# Side-chain changes in a minibinder against UmuD

The minibinder covers a patch of the bacterial protein UmuD where β-strands present aromatic and aliphatic side chains, bordered by polar and charged residues, several of them in loops. The binder has 69 residues and meets this surface mainly through its third helix. All structures and outcomes here are computed rather than measured, each effect coming from a comparison of predicted interfaces.

Target sequence: MSQRGGKREGAGRPPGGGKYGLEPTKAIRIPISRLSEIHALLEKGPKTYKLPLYSSRVQAGFPSPGDDYIEHYLDLNQQLIKHPAATFILTATGDSMIDAGIHTGDLLIVDKSLEAQHGKIVIAALNGELTVKRLSKIGDRVQLLPENPKYKPIDITDGQDLVIWGVVTYVIHMPS

Starting binder sequence: MSPFDEVSERIEGMSPEEARAALRAEMSKHMGDPDKLSDEQLQNWAALFRGELPGSPAVEAVLRELLAR

Predicted starting complex, target first:
């Protein structure tokens, strides 16, 4: 039954004699300038940035207790990017979403694989311009809602070109 | 369903010139005339189009031309 599931080990090195033990290998050609990168990948895996998440909570304006331990480690890319092939980043502009915590200059993490359901904050193209708004779908009525009383809801009617390009999952705000 | 799913299938069999032309037409369908967009809007569209076809040389060729205004 040596051929079931493809070839097992060939007539290669005895077990335990190679750098990779019993794991099968295959030769490939790679640019010399990439050799150290490839070696690091094989030894350490892909580079990640695991940061400690401490148990204690800080209260703005008051000192916190000093008793901390690490609950777990967190990589922000893994936390914030659930579908990497479907995720892109835009920069917010304007103040129409300020009551949702989105300010000019904020980074918006947008996932195009998510269904744009009622109540989601979406990136929409309306008449050729990209905008960020809250989607409202109640019955047959579709609206784009600002999160700022200075702005009016936008009713989507027949004859308007509305395209929803993705759902905003996170906002990255750099405090000033 | 990405608005680019149909065009991405269509261009698989095209020459590079044909693929760039098809992509340029599809992008213009969505963003309109790029000369009427602010630089910020054009950069946001470019980020979105890169996300639709990651690593596409044809997308990058079209975007280089558009962003060089």
């Amino acid at each position: 039954m040596s051929q079931r599931g493809g070839k097992r080990e060939g007539a290669g090195r005895p077990p335990g004699g190679g750098k990779y033990g019993l794991e099968p290998t295959k030769a490939i050609r790679i640019p010399i300038s990439r050799l150290s990168e490839i070696h690091a990948l094989l030894e350490k895996g892909p580079k990640t940035y695991k940061l400690p998440l401490y148990s204690s909570r800080v209260q703005a304006g008051f000192p916190s207790p000093g008793d901390d331990y690490i609950e777990h480690y967190l990589d922000l890319n893994q936390q914030l990017i659930k579908h990497p092939a479907a995720t892109f980043i835009l920069t917010a502009t304007g103040d129409s979403m300020i009551d949702a915590g989105i300010h000019t200059g904020d980074l918006l993490i947008v996932d195009k694989s998510l269904e744009a359901q009622h109540g989601k904050i979406v990136i929409a193209a309306l008449n050729g311009e990209l905008t960020v708004k809250r989607l409202s779908k109640i019955g047959d009525r579709v609206q784009l809602l600002p999160e700022n009383p200075k702005y009016k809801p936008i009713d989507i009617t027949d004859g308007q070109d509305l395209v929803i390009w993705g759902v905003v999952t996170y906002v990255i705000h750099m405090p000033s | 369903m990405s608005p680019f799913d149909e065009v991405s299938e269509r261009i698989e069999g095209m020459s590079p010139e044909e693929a760039r032309a098809a992509l340029r037409a599809e992008m213009s369908k969505h963003m309109g005339d790029p000369d009427k967009l602010s630089d910020e809007q054009l950069q946001n569209w470019a980020a979105l189009f890169r996300g639709e076809l990651p690593g596409s040389p044809a997308v990058e060729a079209v975007l280089r031309e558009l962003l060089a205004r």

In the starting model, binder W45 and L48 lie against a hydrophobic surface formed by target F88, A125, L130 and W165. Binder P3, F4 and H30 also reach target W165, while binder E40, Q41 and E52 meet the polar border. Each candidate is made from, and compared with, the reference, meaning the best design so far.

## Q41A and E52D

Predicted affinity decreases when Q41A and E52D shorten two side chains of helix 3. In the reference, binder Q41 hydrogen-bonds to the backbone of target L130, and binder E52 forms a salt bridge with target K112 while touching W165. The candidate cannot be placed reliably on UmuD, so its contacts are unknown and neither change can be singled out. The starting design remains the reference.

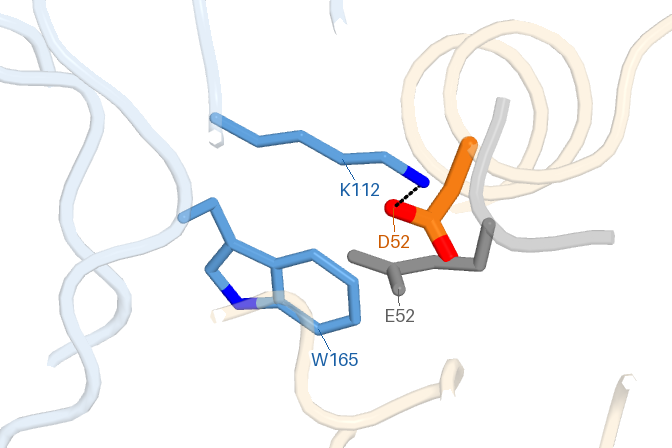
E52D is shown with the old side chain in gray, the new one in orange, and target K112 and W165 in blue. Each close-up shows one of several predicted models, with close polar atoms joined by dashes; the text counts only contacts that most of the models share.

## L37K and G51A

Together, L37K and G51A produce a large increase in predicted affinity. Binder L37, in a loop, only grazes target G128 and E129, whereas lysine hydrogen-bonds to the G128 backbone and forms a salt bridge with E129. In helix 3, alanine adds a methyl group against target F88, and its backbone hydrogen-bonds to target K112, which glycine hardly reached. Charge pairing and added hydrophobic contact are both plausible contributors, though their shares cannot be separated. Both changes are carried forward.

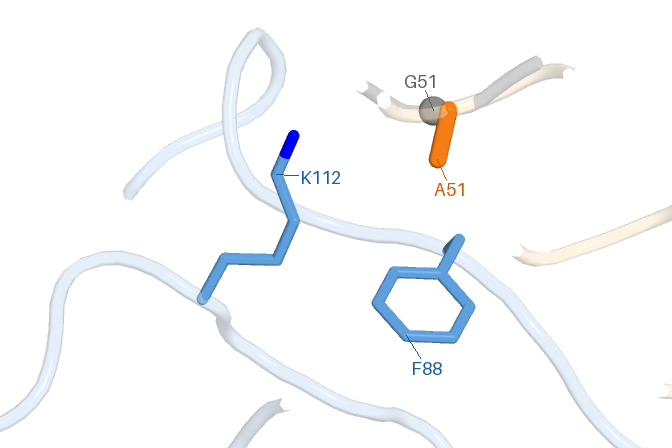
G51A appears beside target F88 and K112.

## W45V and E65A

Computed binding goes down sharply with W45V and E65A. Binder W45 spreads its indole across target A125, G128, L130 and W165 and hydrogen-bonds to the G128 backbone. Valine has neither that reach nor a side-chain donor, and no dependable complex emerges. Because binder E65, in helix 4, has no lasting contact with UmuD, losing the tryptophan is the likelier cause, although this pair does not isolate it. Neither change is kept.

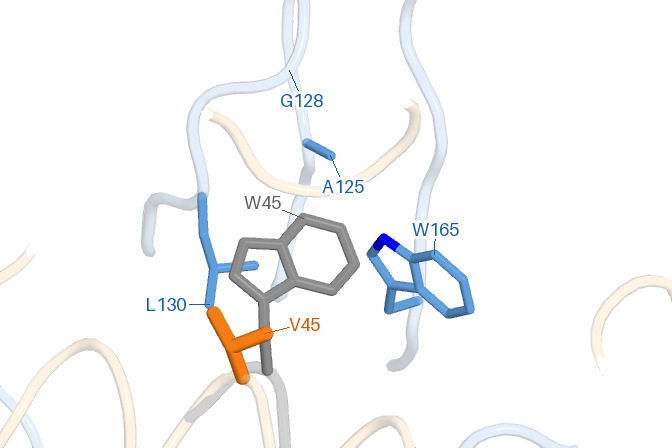
W45V is drawn with target A125, G128, L130 and W165.

## E52L

With E52L alone, predicted affinity increases. Glutamate at this helix 3 position paired with target K112; leucine gives up that salt bridge, stays against target W165 and adds contact with F88. A nonpolar side chain probably suits these aromatic neighbours better. The interface also adjusts elsewhere: binder D5 takes over the pairing with K112, binder E40 leaves target T93, and binder N44 exchanges target L90 and T91 for L130. This candidate becomes the reference.

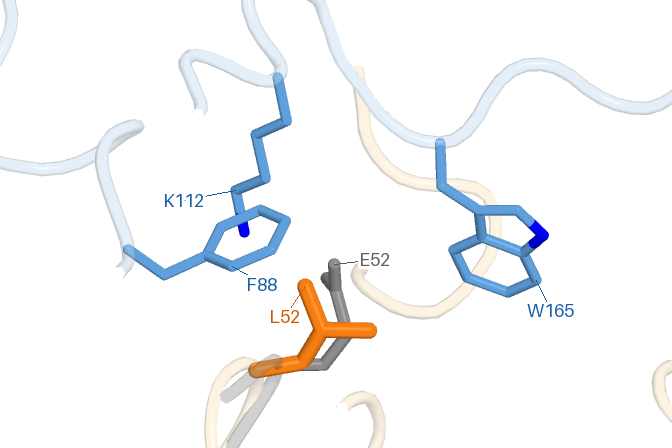
E52L is shown near target F88, K112 and W165, with the old binder superimposed on the new pose.

## S2W and Q41F

The candidate carrying S2W and Q41F shows a decrease in predicted affinity. Near the binder's N-terminus, tryptophan touches target W165 where serine touched K112. Phenylalanine at binder position 41 rests against target G128 and E129 without glutamine's hydrogen bond to L130. Binder K37 loses its bonds to G128 and E129, and binder W45 no longer lies against G128, which suggests that the new ring crowds this edge. Both changes are set aside.

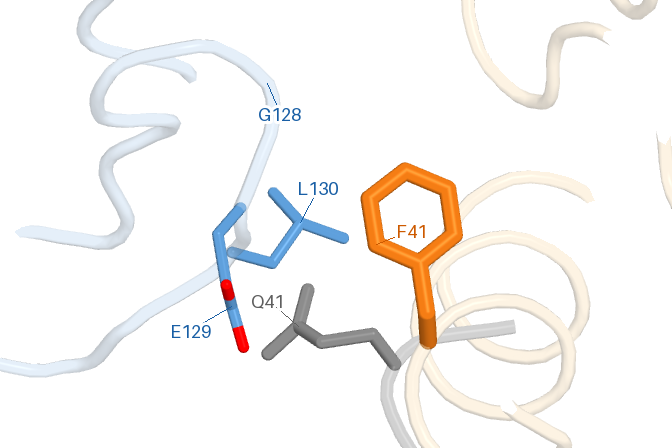
Target G128, E129 and L130 accompany the Q41F change.

## P3Q

P3Q leaves computed binding essentially unchanged. Proline in the binder's N-terminal loop touches target W165, while glutamine finds no consistent partner. The proline contact seems dispensable, perhaps because other binder residues also cover that ring. The reference retains P3.

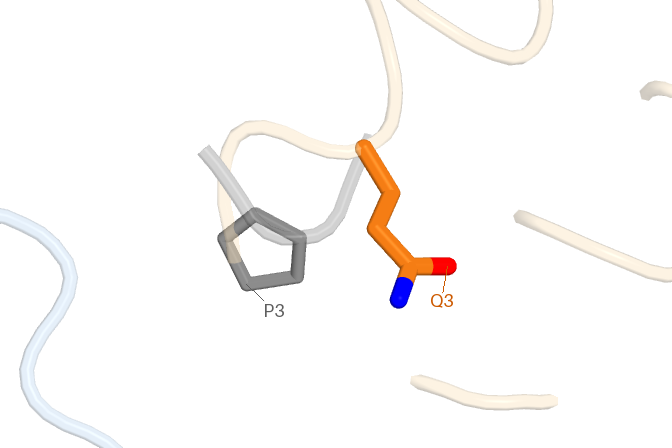
P3Q is shown with the old binder superimposed on the new pose and no target residue near enough to draw.

## K37Q and G55D

Predicted affinity holds about level after K37Q and G55D. Glutamine at binder position 37 preserves the hydrogen bond to the target G128 backbone but loses the salt bridge with E129. Binder position 55, in a loop, makes no stable contact as either residue. Unless the changes offset each other, the positive charge at 37 appears to be optional. The reference is unchanged.

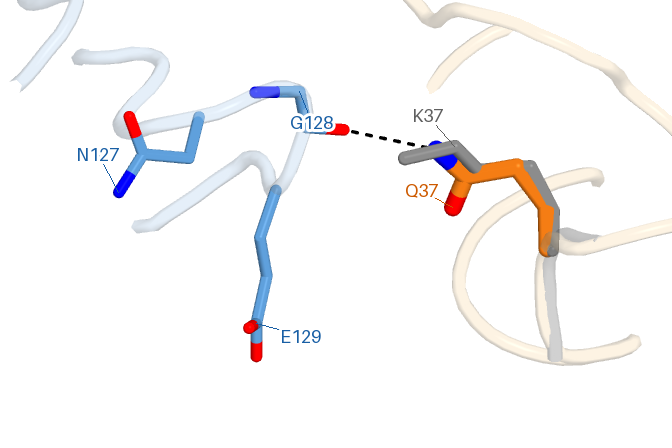
K37Q appears alongside target N127, G128 and E129.

## P3L and Q41K

When P3L is combined with Q41K, computed binding goes down. Binder L3 keeps proline's contact with target W165 and adds V163. Binder K41 gains a salt bridge with target E129 but gives up glutamine's contact and hydrogen bond with L130. Binder F4 also parts from W165, and binder N44 from L130. These losses may outweigh the new charge pair, but responsibility cannot be assigned to either change, and neither is retained.

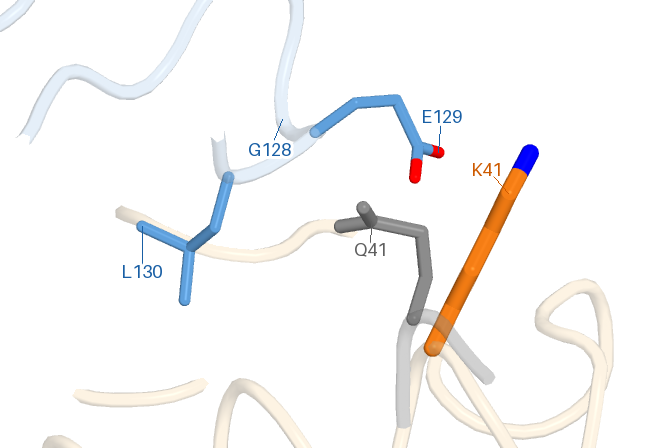
Q41K is drawn with target G128, E129 and L130.

## W45M

On its own, W45M causes a large decrease in predicted affinity. The tryptophan's contacts with target A125, G128, L130 and W165 give way to a complex too uncertain to interpret. Methionine is hydrophobic and fairly long, so hydrophobicity alone appears insufficient here. The site probably favors the broad, rigid indole, its hydrogen bond to G128, or both. W45 stays.

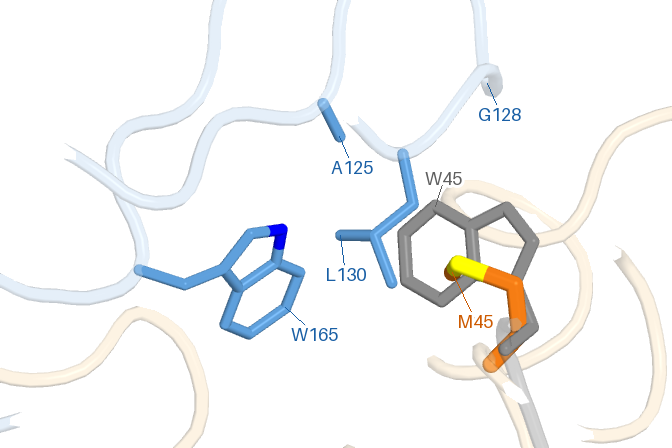
W45M is shown among target A125, G128, L130 and W165.

## E40Y

Computed binding is much the same with E40Y. Glutamate in helix 3 only brushes target T93, whereas tyrosine lies against it and forms a hydrogen bond. The added contacts bring no evident benefit, possibly because bonds at this polar border compete with water. The change is not adopted.

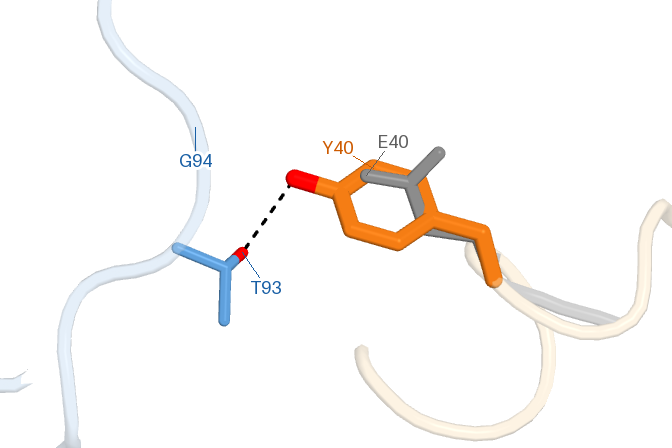
E40Y appears next to target T93 and G94.

## M31T and A51Y

Predicted affinity decreases steeply for M31T with A51Y. Binder position 31, in helix 2, skims target G128 before and after. Tyrosine at binder position 51 keeps alanine's contact with target F88 and extends to I89, but neighbouring binder L52 loses F88, while binder E40 regains target T93. The bulky ring may displace the leucine, although an effect of M31T on the binder's fold cannot be excluded. The reference stands.

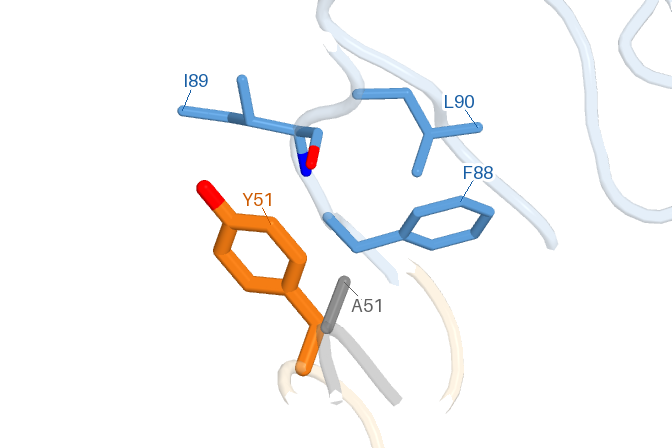
A51Y is drawn with target F88, I89 and L90.

## H30Y and Q41S

With H30Y and Q41S, computed binding goes up. In helix 2, histidine touched target W165, and tyrosine covers both W165 and V163. Serine at binder position 41 hydrogen-bonds to target E129 in place of glutamine's bond to the L130 backbone, so that backbone bond is evidently not essential. Elsewhere, binder S2 gains a hydrogen bond to the target K112 backbone, binder P3 reaches V163, and binder N44 loosens from L130. Wider hydrophobic coverage and a compact polar partner for E129 may both help. The pair enters the reference together.

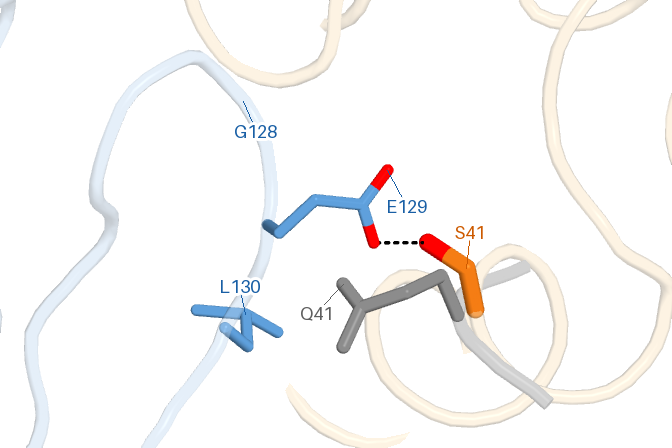
Q41S is shown beside target G128, E129 and L130.

## N44Q

N44Q makes no appreciable difference to predicted affinity. Asparagine in helix 3 has only glancing contact with target T93 and L130, and the longer glutamine hydrogen-bonds to T93. As with E40Y, a bond to this threonine seems to be worth little. N44 is retained.

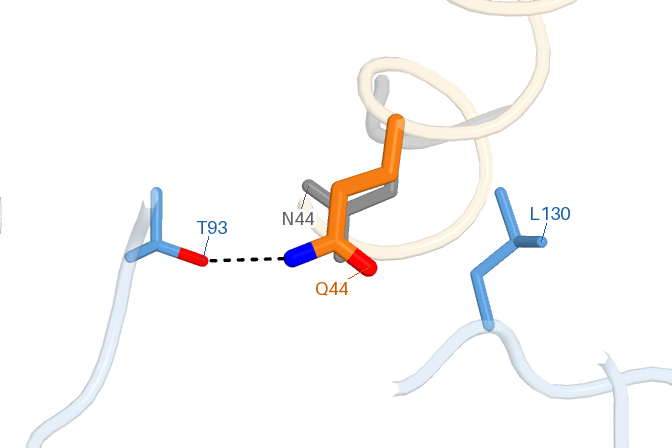
N44Q appears with target T93 and L130.

## P16D and N44Q

Pairing P16D with N44Q leaves computed binding about where it was. Binder Q44 again bonds to target T93, while binder position 16, in helix 2, has no persistent target contact as proline or aspartate. Since N44Q alone is neutral, P16D appears neutral too. Neither is carried forward.

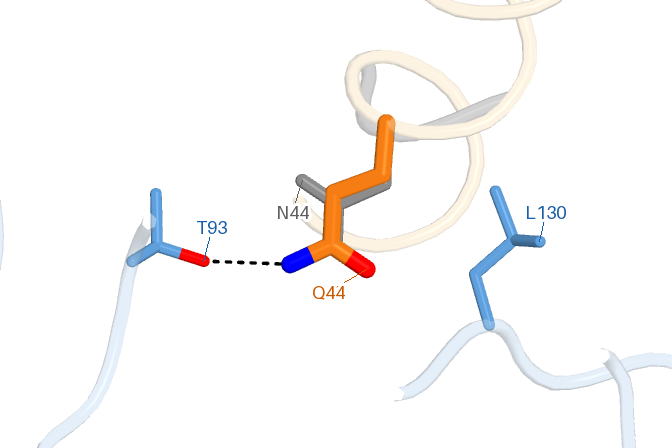
N44Q, here from the candidate with P16D, is drawn near target T93 and L130.

## E40Q and W45M

A large decrease in predicted affinity follows E40Q and W45M. Binder M45 touches only target L130, forfeiting tryptophan's contacts with A125, G128 and W165, including the hydrogen bond. Binder Q40 settles against target T91 and T93, closer than glutamate came, and binder N44 bonds to the T91 backbone, but binder S2 and D5 lose target K112. The earlier result for W45M alone suggests that it is enough to explain the decline. Both changes are discarded.

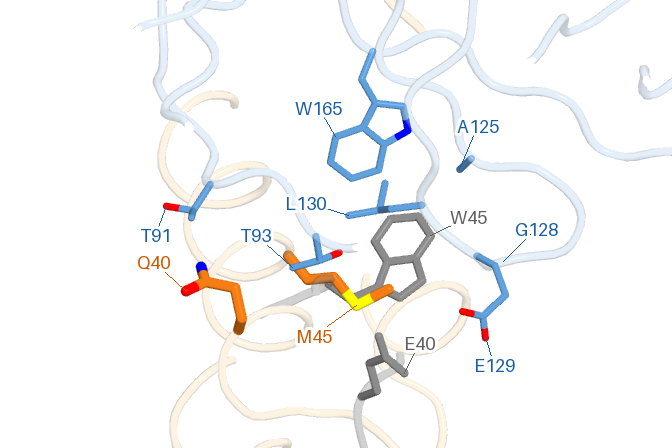
W45M and E40Q are shown with target T91, T93, A125, G128, E129, L130 and W165.

## H30Y, L37K, Q41S, G51A and E52L together

The best design overall carries H30Y, L37K, Q41S, G51A and E52L. Its predicted affinity is far above that of the starting design, and its interface is modelled with confidence.

Final binder sequence: MSPFDEVSERIEGMSPEEARAALRAEMSKYMGDPDKKSDESLQNWAALFRALLPGSPAVEAVLRELLAR

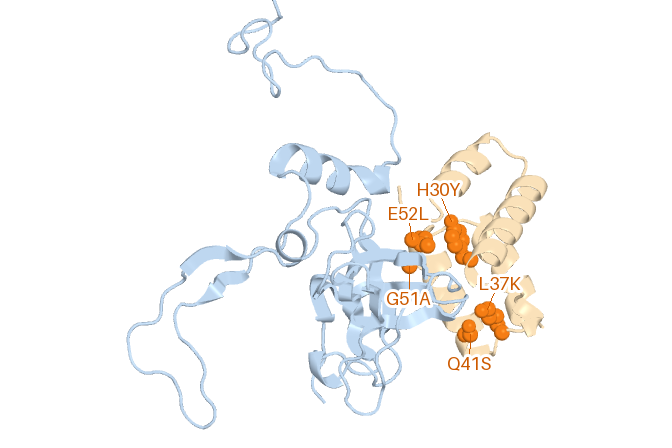
The final complex shows UmuD in pale blue and the binder in pale orange, with side chains that differ from the start as orange spheres.

The predictions favor a binder anchored by tryptophan at position 45, spanning target A125, L130 and W165 and hydrogen-bonding to the G128 backbone. Leucines at binder positions 48 and 52 cover target F88 and W165, with a small alanine at 51 beside F88. Tyrosine at 30 extends the coverage to target V163, though its benefit, like that of A51, is seen only alongside another change.

Around this core, the favored design has a hydrogen-bond donor at binder position 37 for target G128, serine at 41 for target E129, and binder S2 and D5 meeting target K112. The predictions argue most clearly against replacing W45 with a smaller hydrophobic residue. On the evidence of paired changes, they also discourage tyrosine at 51, phenylalanine or lysine at 41, and alanine at 41 combined with aspartate at 52. Extra hydrogen bonds to target T93 are tolerated but offer no clear gain in predicted affinity.